Binder substitutions against a Chitinibacteraceae carrier domain-containing protein

A phenylalanine on a strand offers an aromatic packing surface in the binding site of this target, a carrier domain-containing protein from Chitinibacteraceae. The starting binder is a helical minibinder of 68 residues.

Target sequence: MASEAVGVQEAASSEALDEGVARFLGLGDTDAGVRIADIRAKAASELKRYGDDVIATLAQADITIPPAVQIRSGTHNGIEVVGEHAAREQIEALINGDTRLLKWFKEIEVLHEILRRAELRDSEELSNSQHFNLGLTSLGSIAFFSV

Starting binder: SPQERAVRALKRRYVRALEKDAKTGDDADEIFAEFFSEVNSMPISAKLRYGAIPFMWRQFVKAQKRLQ

Modelled complex:
């Protein structure tokens, strides 16, 4: 019954996901597949929710924004704060010590990696080693890839 | 190429705005948000190929440190 979970690829503007990946990302039951536009919408909403949650968590620990915080995928399934921030080590401890925030960061990373691969397809830029970054600002959060 | 030139022009305008118009960290946030909206209206290839977002972020962080 569920043995046909593998999506069918039809056009560049429409992409199907493995059913297991869709469930992991909270995109519902997707026997018919998931469109890239749906992934883009989920990525944006989850980035906003996560950024707001992290900023509130930092505020409870008396860590304010600004200055902006850059969180990057780190080693060993954790995150690291990029650059020199006065509370760098405290921020890393707060996030790396919270399984909910780590799993949520990973979900957002996966959503953005899917979008990056879809937009770059056969481009040589896909072969570059890149790290997922989340930037926290007082006006919102952004996601980007960098070396 | 026209897209590369557009990204370079955006980078120059952005740095100038941070240098001339940012008096506080909040000003830098607003300038970053405004230019981020502008870059998101560009073709995907233009912003991804020419490193617009990572450049803007680095300059934004630099401006915030200067304004502390």
């Amino acid at each position: 019954m569920a043995s046909e979970a593998v999506g069918v690829q039809e056009a560049a503007s429409s992409e199907a996901l493995d059913e297991g990946v869709a469930r992991f990302l909270g995109l519902g039951d997707t026997d018919a597949g998931v469109r890239i536009a749906d992934i883009r919408a989920k990525a944006a909403s989850e980035l906003k929710r996560y950024g707001d949650d992290v900023i509130a968590t930092l505020a409870q620990a008396d860590i304010t924004i600004p200055p902006a915080v850059q969180i990057r995928s780190g080693t060993h399934n954790g995150i690291e704060v990029v650059g020199e921030h006065a509370a760098r080590e405290q921020i890393e401890a707060l996030i790396n010590g919270d399984t909910r925030l780590l799993k949520w960061f990973k979900e957002i990373e996966v959503l953005h990696e899917i979008l990056r691969r879809a937009e770059l397809r056969d481009s040589e830029e896909l072969s570059n080693s890149q790290h997922f970054n989340l930037g926290l600002t007082s006006l919102g959060s952004i996601a980007f890839f960098s070396v | 190429s026209p897209q590369e030139r557009a990204v370079r022009a955006l980078k120059r305008r952005y740095v100038r705005a941070l240098e001339k118009d940012a008096k506080t960290g909040d000003d830098a946030d607003e300038i970053f948000a405004e230019f981020f909206s502008e870059v998101n209206s560009m073709p995907i290839s233009a912003k991804l190929r020419y490193g617009a977002i990572p450049f803007m972020w680095r300059q934004f962080v630099k401006a915030q440190k200067r304004l502390q």

All structures and outcomes here come from computation, not from experiment. Each candidate is made from, and compared with, the working design, meaning the best binder so far. Substitutions are always in the binder, and they carry forward only where stated.

1. Problem: How does F36M/Q64I change binding? Solution: It is predicted to erode binding severely. M36 rests on target I142 as F36 did, but isoleucine cannot replace the hydrogen bond from Q64, in helix 3, to the backbone of target A68. Binder F60 also loses contact with that alanine, so loosening at this end may explain the decline.

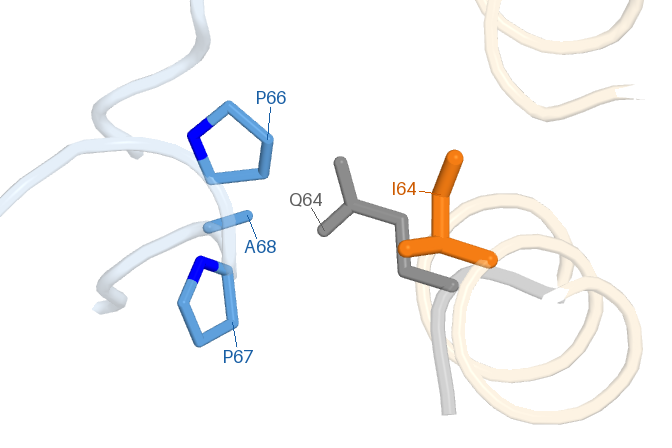
Q64I beside target P66, P67 and A68, with the old side chain gray, the new one orange and target residues blue. In every panel, a dashed line is a polar contact in that particular model; a bond that most other predictions lack is treated as absent in the text.

2. Problem: Does R49A/I53G affect binding? Solution: It seems to: predicted binding weakens. Binder position 49 only grazes target E125 either way. Glycine removes the side chain that I53 laid against target F144 and may also destabilize helix 3. New packing elsewhere, on target T137, L115 and F145, apparently fails to compensate.

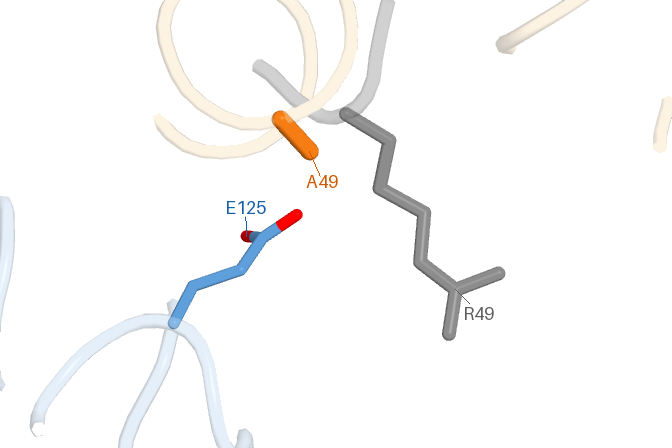
R49A beside target E125.

3. Problem: What happens to predicted affinity with L48Y/P54L/W57S/Q64L? Solution: It falls steeply, and the binder cannot be placed reliably. All the replaced residues touched the target. W57 in particular lay across target A68, G135, T137, I142 and F144 and hydrogen-bonded to target Q70. Serine cannot cover that surface, although the other substitutions may share the blame.

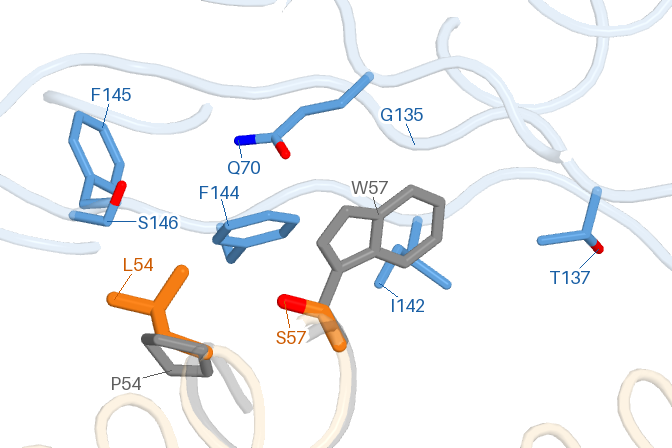
W57S and P54L laid onto the working design's pose, with target Q70, T137, I142, F144 and S146.

4. Problem: Is D29L/R58E predicted to make the better binder? Solution: Yes, predicted far better. In helix 2, L29 gives up the aspartate's hydrogen bond to target S138, keeps contact with target L139 and reaches target T137. Added nonpolar packing is a plausible cause, though E58, which has no stable contact, could contribute through charge. Both substitutions enter the working design.

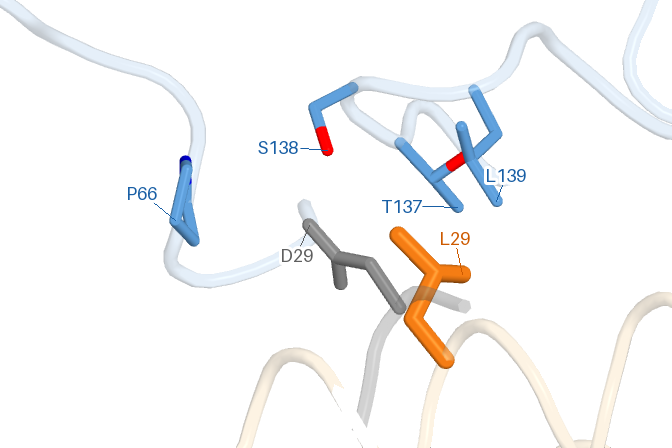
D29L with target P66, T137, S138 and L139.

5. Problem: What is expected of P43V/W57L relative to the working design? Solution: Binding is expected to be badly impaired, and no dependable pose emerges. The binder's loop residue P43 had no lasting contact, so suspicion falls on W57L. Leucine is hydrophobic but lacks both the broad ring and a hydrogen-bond donor for target Q70.

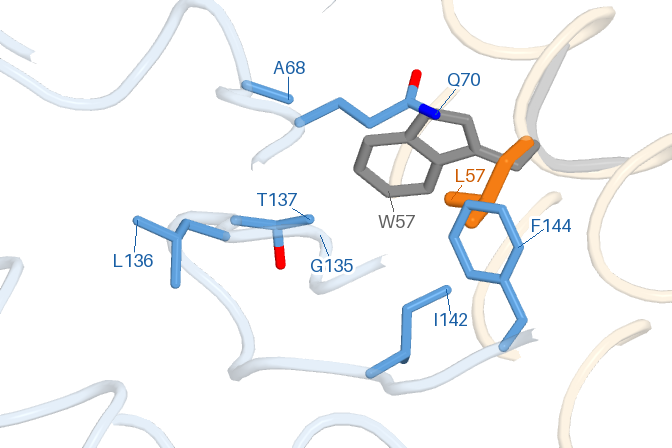
W57L laid onto the working design's pose, with target A68, Q70, T137, I142 and F144.

6. Problem: How does I53L/Q64W change binding? Solution: It erodes predicted binding. L53 still meets target F144. W64 lies against target P66 and P67, but the glutamine's hydrogen bond to the backbone of target A68 is gone. Extra proline packing may be a poor exchange for that bond, or leucine may fit less well than isoleucine.

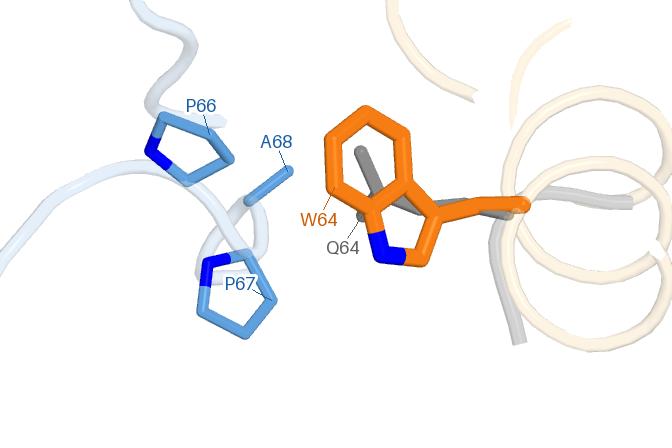
Q64W with target P66, P67 and A68.

7. Problem: Does L29N/M42S/I44E/S45Y affect binding? Solution: It seems to: modelled binding weakens greatly, and the binder shifts. N29 trades packing on target T137 for a hydrogen bond to target S138. In the binder's loop, position 42 stays out of contact, while positions 44 and 45 let go of target E119, losing a backbone hydrogen bond. The new E44 may be repelled by that glutamate.

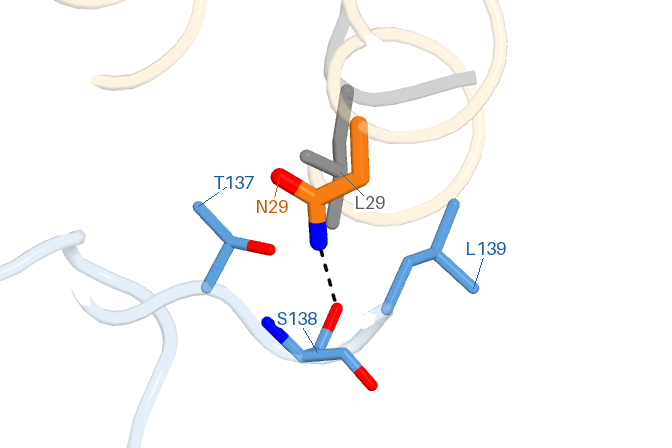
L29N with target T137, S138 and L139.

8. Problem: How does predicted affinity respond to F32Y/F36H/I53W/W57S? Solution: It falls, and the binder sits in a different pose. Y32 reaches target F144 as well as I142, and H36 hydrogen-bonds to the backbone of target A143. However, W53 finds no stable partner, and S57 meets only target S146. The gains on helix 2 probably cannot replace the broad footprint of W57.

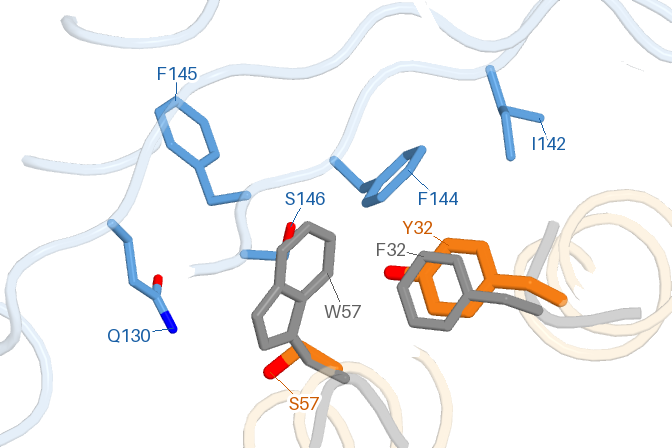
W57S and F32Y, with the old binder laid onto the new pose, near target Q130, I142, F144 and S146.

9. Problem: Is N40S/I44S predicted to make the better binder? Solution: No, predicted comparable, so the working design stays. Binder position 40 has no persistent contact before or after, and S44 touches target E119 as isoleucine did. This loop position does not appear to need a large hydrophobic side chain.

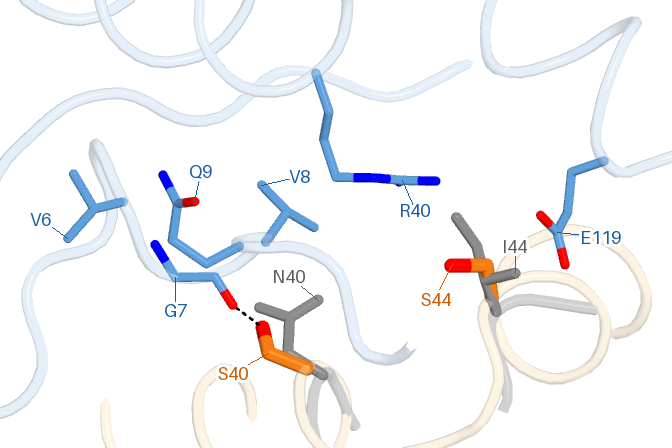
I44S and N40S with target V6, G7, V8, Q9, R40 and E119.

10. Problem: What binding outcome is expected from F60V/Q64K? Solution: Binding is expected to be heavily impaired, with a different pose. The smaller V60 loses the ring's contact with target A68. K64 merely brushes target Q70, whereas glutamine touched target P67 and bonded to the backbone of target A68. Together, the original residues may hold this end of helix 3 in place.

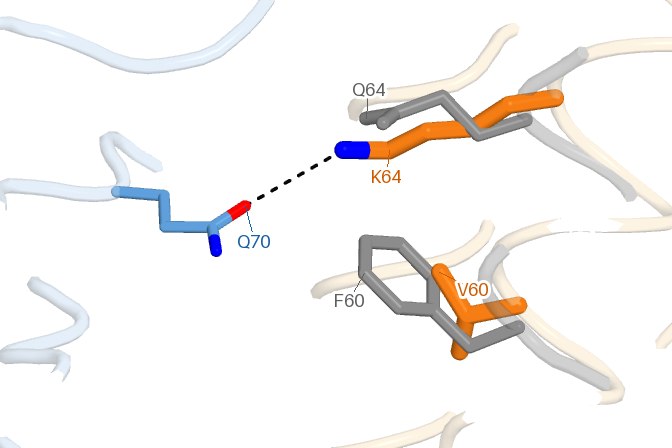
Q64K and F60V near target Q70, with the old binder laid onto the new pose.

11. Problem: How does F36M/P54M change binding? Solution: It sharply erodes computed binding. M36 keeps contact with target I142, and M54 touches target S146 in addition to F144. Yet the binder shifts, and its I44 and L48 leave the target helix around E119. The longer side chain at binder position 54 may disturb a close fit, though its effect is not isolated.

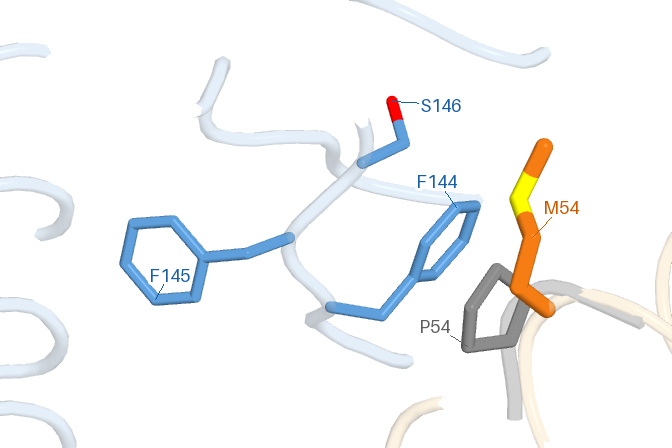
P54M with target F144, F145 and S146.

12. Problem: Does E30S/P54W/W57V/F60Y affect binding? Solution: It seems to: predicted binding weakens drastically, leaving no trustworthy model of the complex. E30 only skimmed target L139, so helix 3 is the likelier source. There, tryptophan may crowd target F144 where proline fitted, while valine can reproduce neither the reach of W57 nor its bond to target Q70.

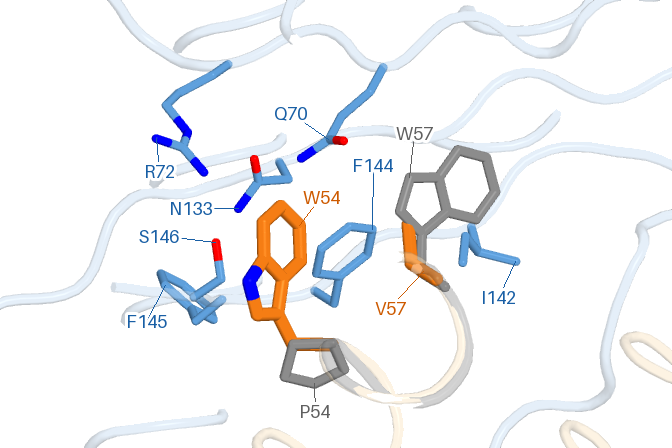
W57V and P54W laid onto the working design's pose, with target Q70, I142, F144 and S146.

13. Problem: What happens to predicted affinity with D26E/F32H? Solution: It rises. The local contacts do not explain why: E26 loses a faint touch on target P66, and H32 engages target I142 less than phenylalanine did. The benefit may come from a shift in pose. Binder I44 and L48 leave the target helix, while A46 meets target E119, R49 forms a salt bridge with it, and Y50 reaches target R116. Both substitutions carry forward.

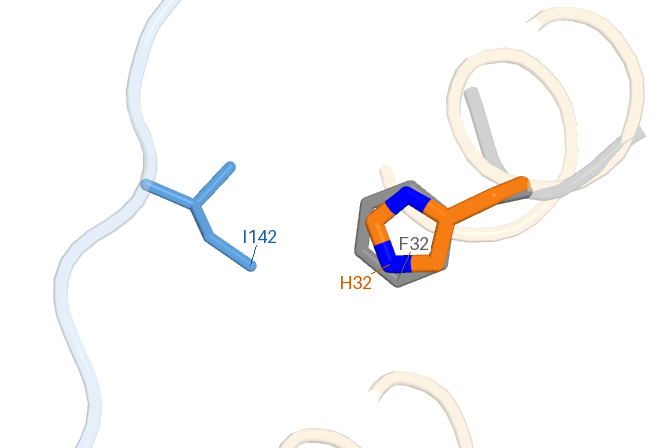
F32H beside target I142.

14. Problem: Is E30I/A46K/K47R/W57F predicted to make the better binder? Solution: No, predicted far worse. I30 is out of contact, K46 still meets target E119, and R47 loses the lysine's packing on target E125. F57 retains part of the tryptophan's footprint but loses target A68, T137 and the hydrogen bond to Q70, suggesting that an aromatic ring alone is insufficient. Salt bridges to target E119 and E84 also disappear.

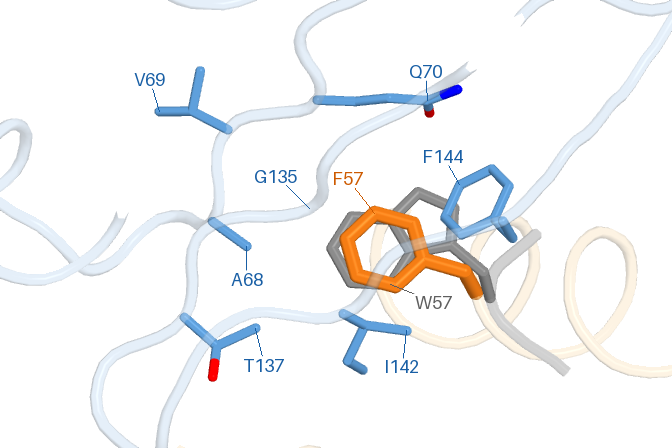
W57F with target A68, Q70, T137, I142 and F144.

15. Problem: What is expected of G25M/F60L relative to the working design? Solution: Binding is expected to be severely impaired, and the binder's placement becomes uncertain. G25 had no regular contact, whereas F60 rested on target A68. Losing that ring may matter, but without a reliable structure the cause remains open.

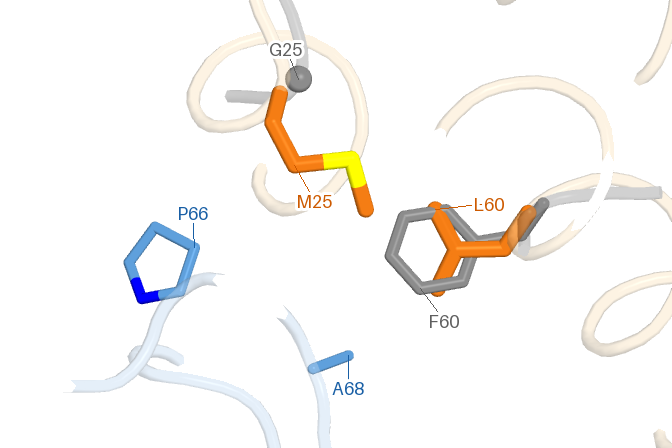
F60L and G25M laid onto the working design's pose, with target P66 and A68.

16. Problem: How does G25M/L29D/F36L/K65R change binding? Solution: It boosts predicted binding. M25 settles against target P66 and P67, which glycine could not reach. D29 exchanges packing on target T137 for a hydrogen bond to target S138, L36 stays on target I142, and R65 loses the salt bridge to target E84. Binder E26, E30 and H32 also gain packing, so a better-seated helix 2 may be responsible. The whole set joins the working design.

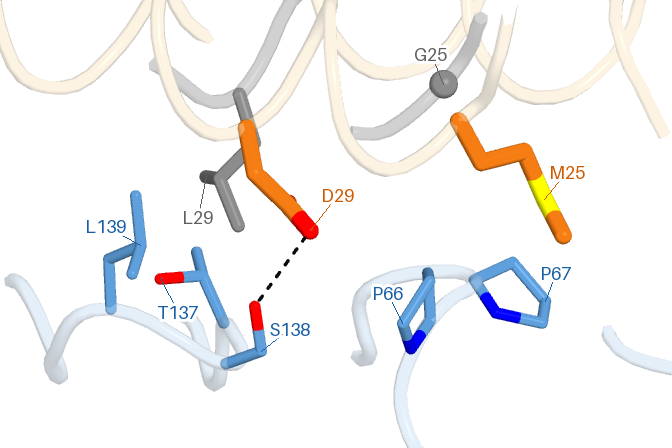
L29D and G25M with target P66, P67, T137, S138 and L139.

17. Problem: Does R16E/D21N affect binding? Solution: It doesn't appear to: predicted binding is about the same, and neither substitution is kept. Both positions lie in helix 1 and make no sustained target contact before or after, which probably explains why their charges can change.

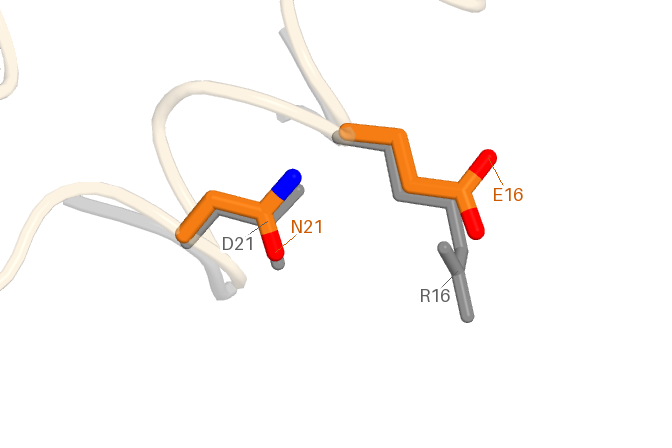
R16E and D21N, with no target residue near enough to draw.

18. Problem: How does predicted affinity respond to M25Q/D29A/H32F/F60L? Solution: It holds steady, and the working design is retained. Q25 keeps target P66 but loses P67, A29 gives up the bond to target S138, and F32 and L60 make only glancing contacts. Gains elsewhere may compensate: binder E26 now bonds to target S138, I53 reaches target I142, and Q64 touches target P67.

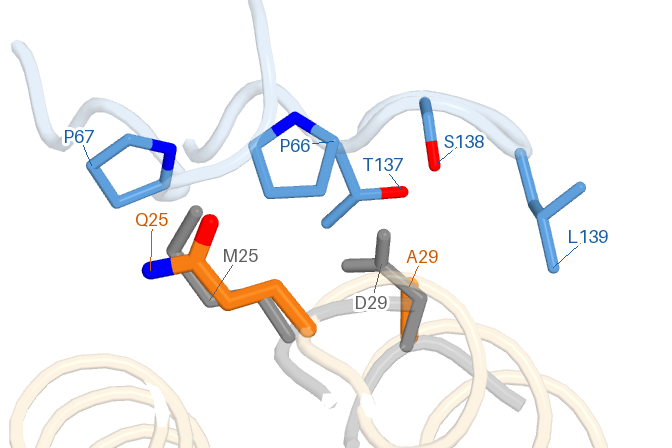
D29A and M25Q with target P66, P67, T137, S138 and L139.

The best design overall is candidate 16, which differs from the start by G25M/D26E/F32H/F36L/R58E/K65R. It is predicted to bind far better than the starting binder, and its interface is modelled with confidence.

Final binder: SPQERAVRALKRRYVRALEKDAKTMEDADEIHAEFLSEVNSMPISAKLRYGAIPFMWEQFVKAQRRLQ

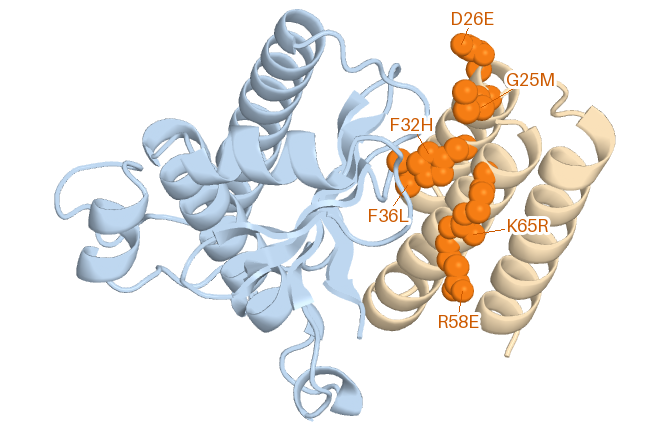
The final complex, with the target pale blue, the binder pale orange and side chains that differ from the start as orange spheres.

The predictions favor a binder whose helix 3 lays W57 across the target's strands, with a hydrogen bond to target Q70. Around it, they favor I53 and a compact P54 against target F144, and Q64 bonding to the backbone of target A68. Every candidate that replaces one of these binder residues fares worse, although always alongside other substitutions. F60 is the safer choice against target A68 and T137, with leucine tolerated in one combination. In the final pose, binder Y50 also covers target R116, L120 and F145 and hydrogen-bonds to target E119.

Helix 2 allows more variety. The favored combination puts nonpolar M25 on target P66 and P67, and H32 and L36 on target I142. Binder position 29 can use either leucine packing or an aspartate hydrogen bond, depending on its neighbors. The predictions argue against smaller residues at binder position 57, bulky ones at 54 and loss of the hydrogen bond at 64, and they suggest caution with methionine at 36 or an acidic loop residue beside target E119.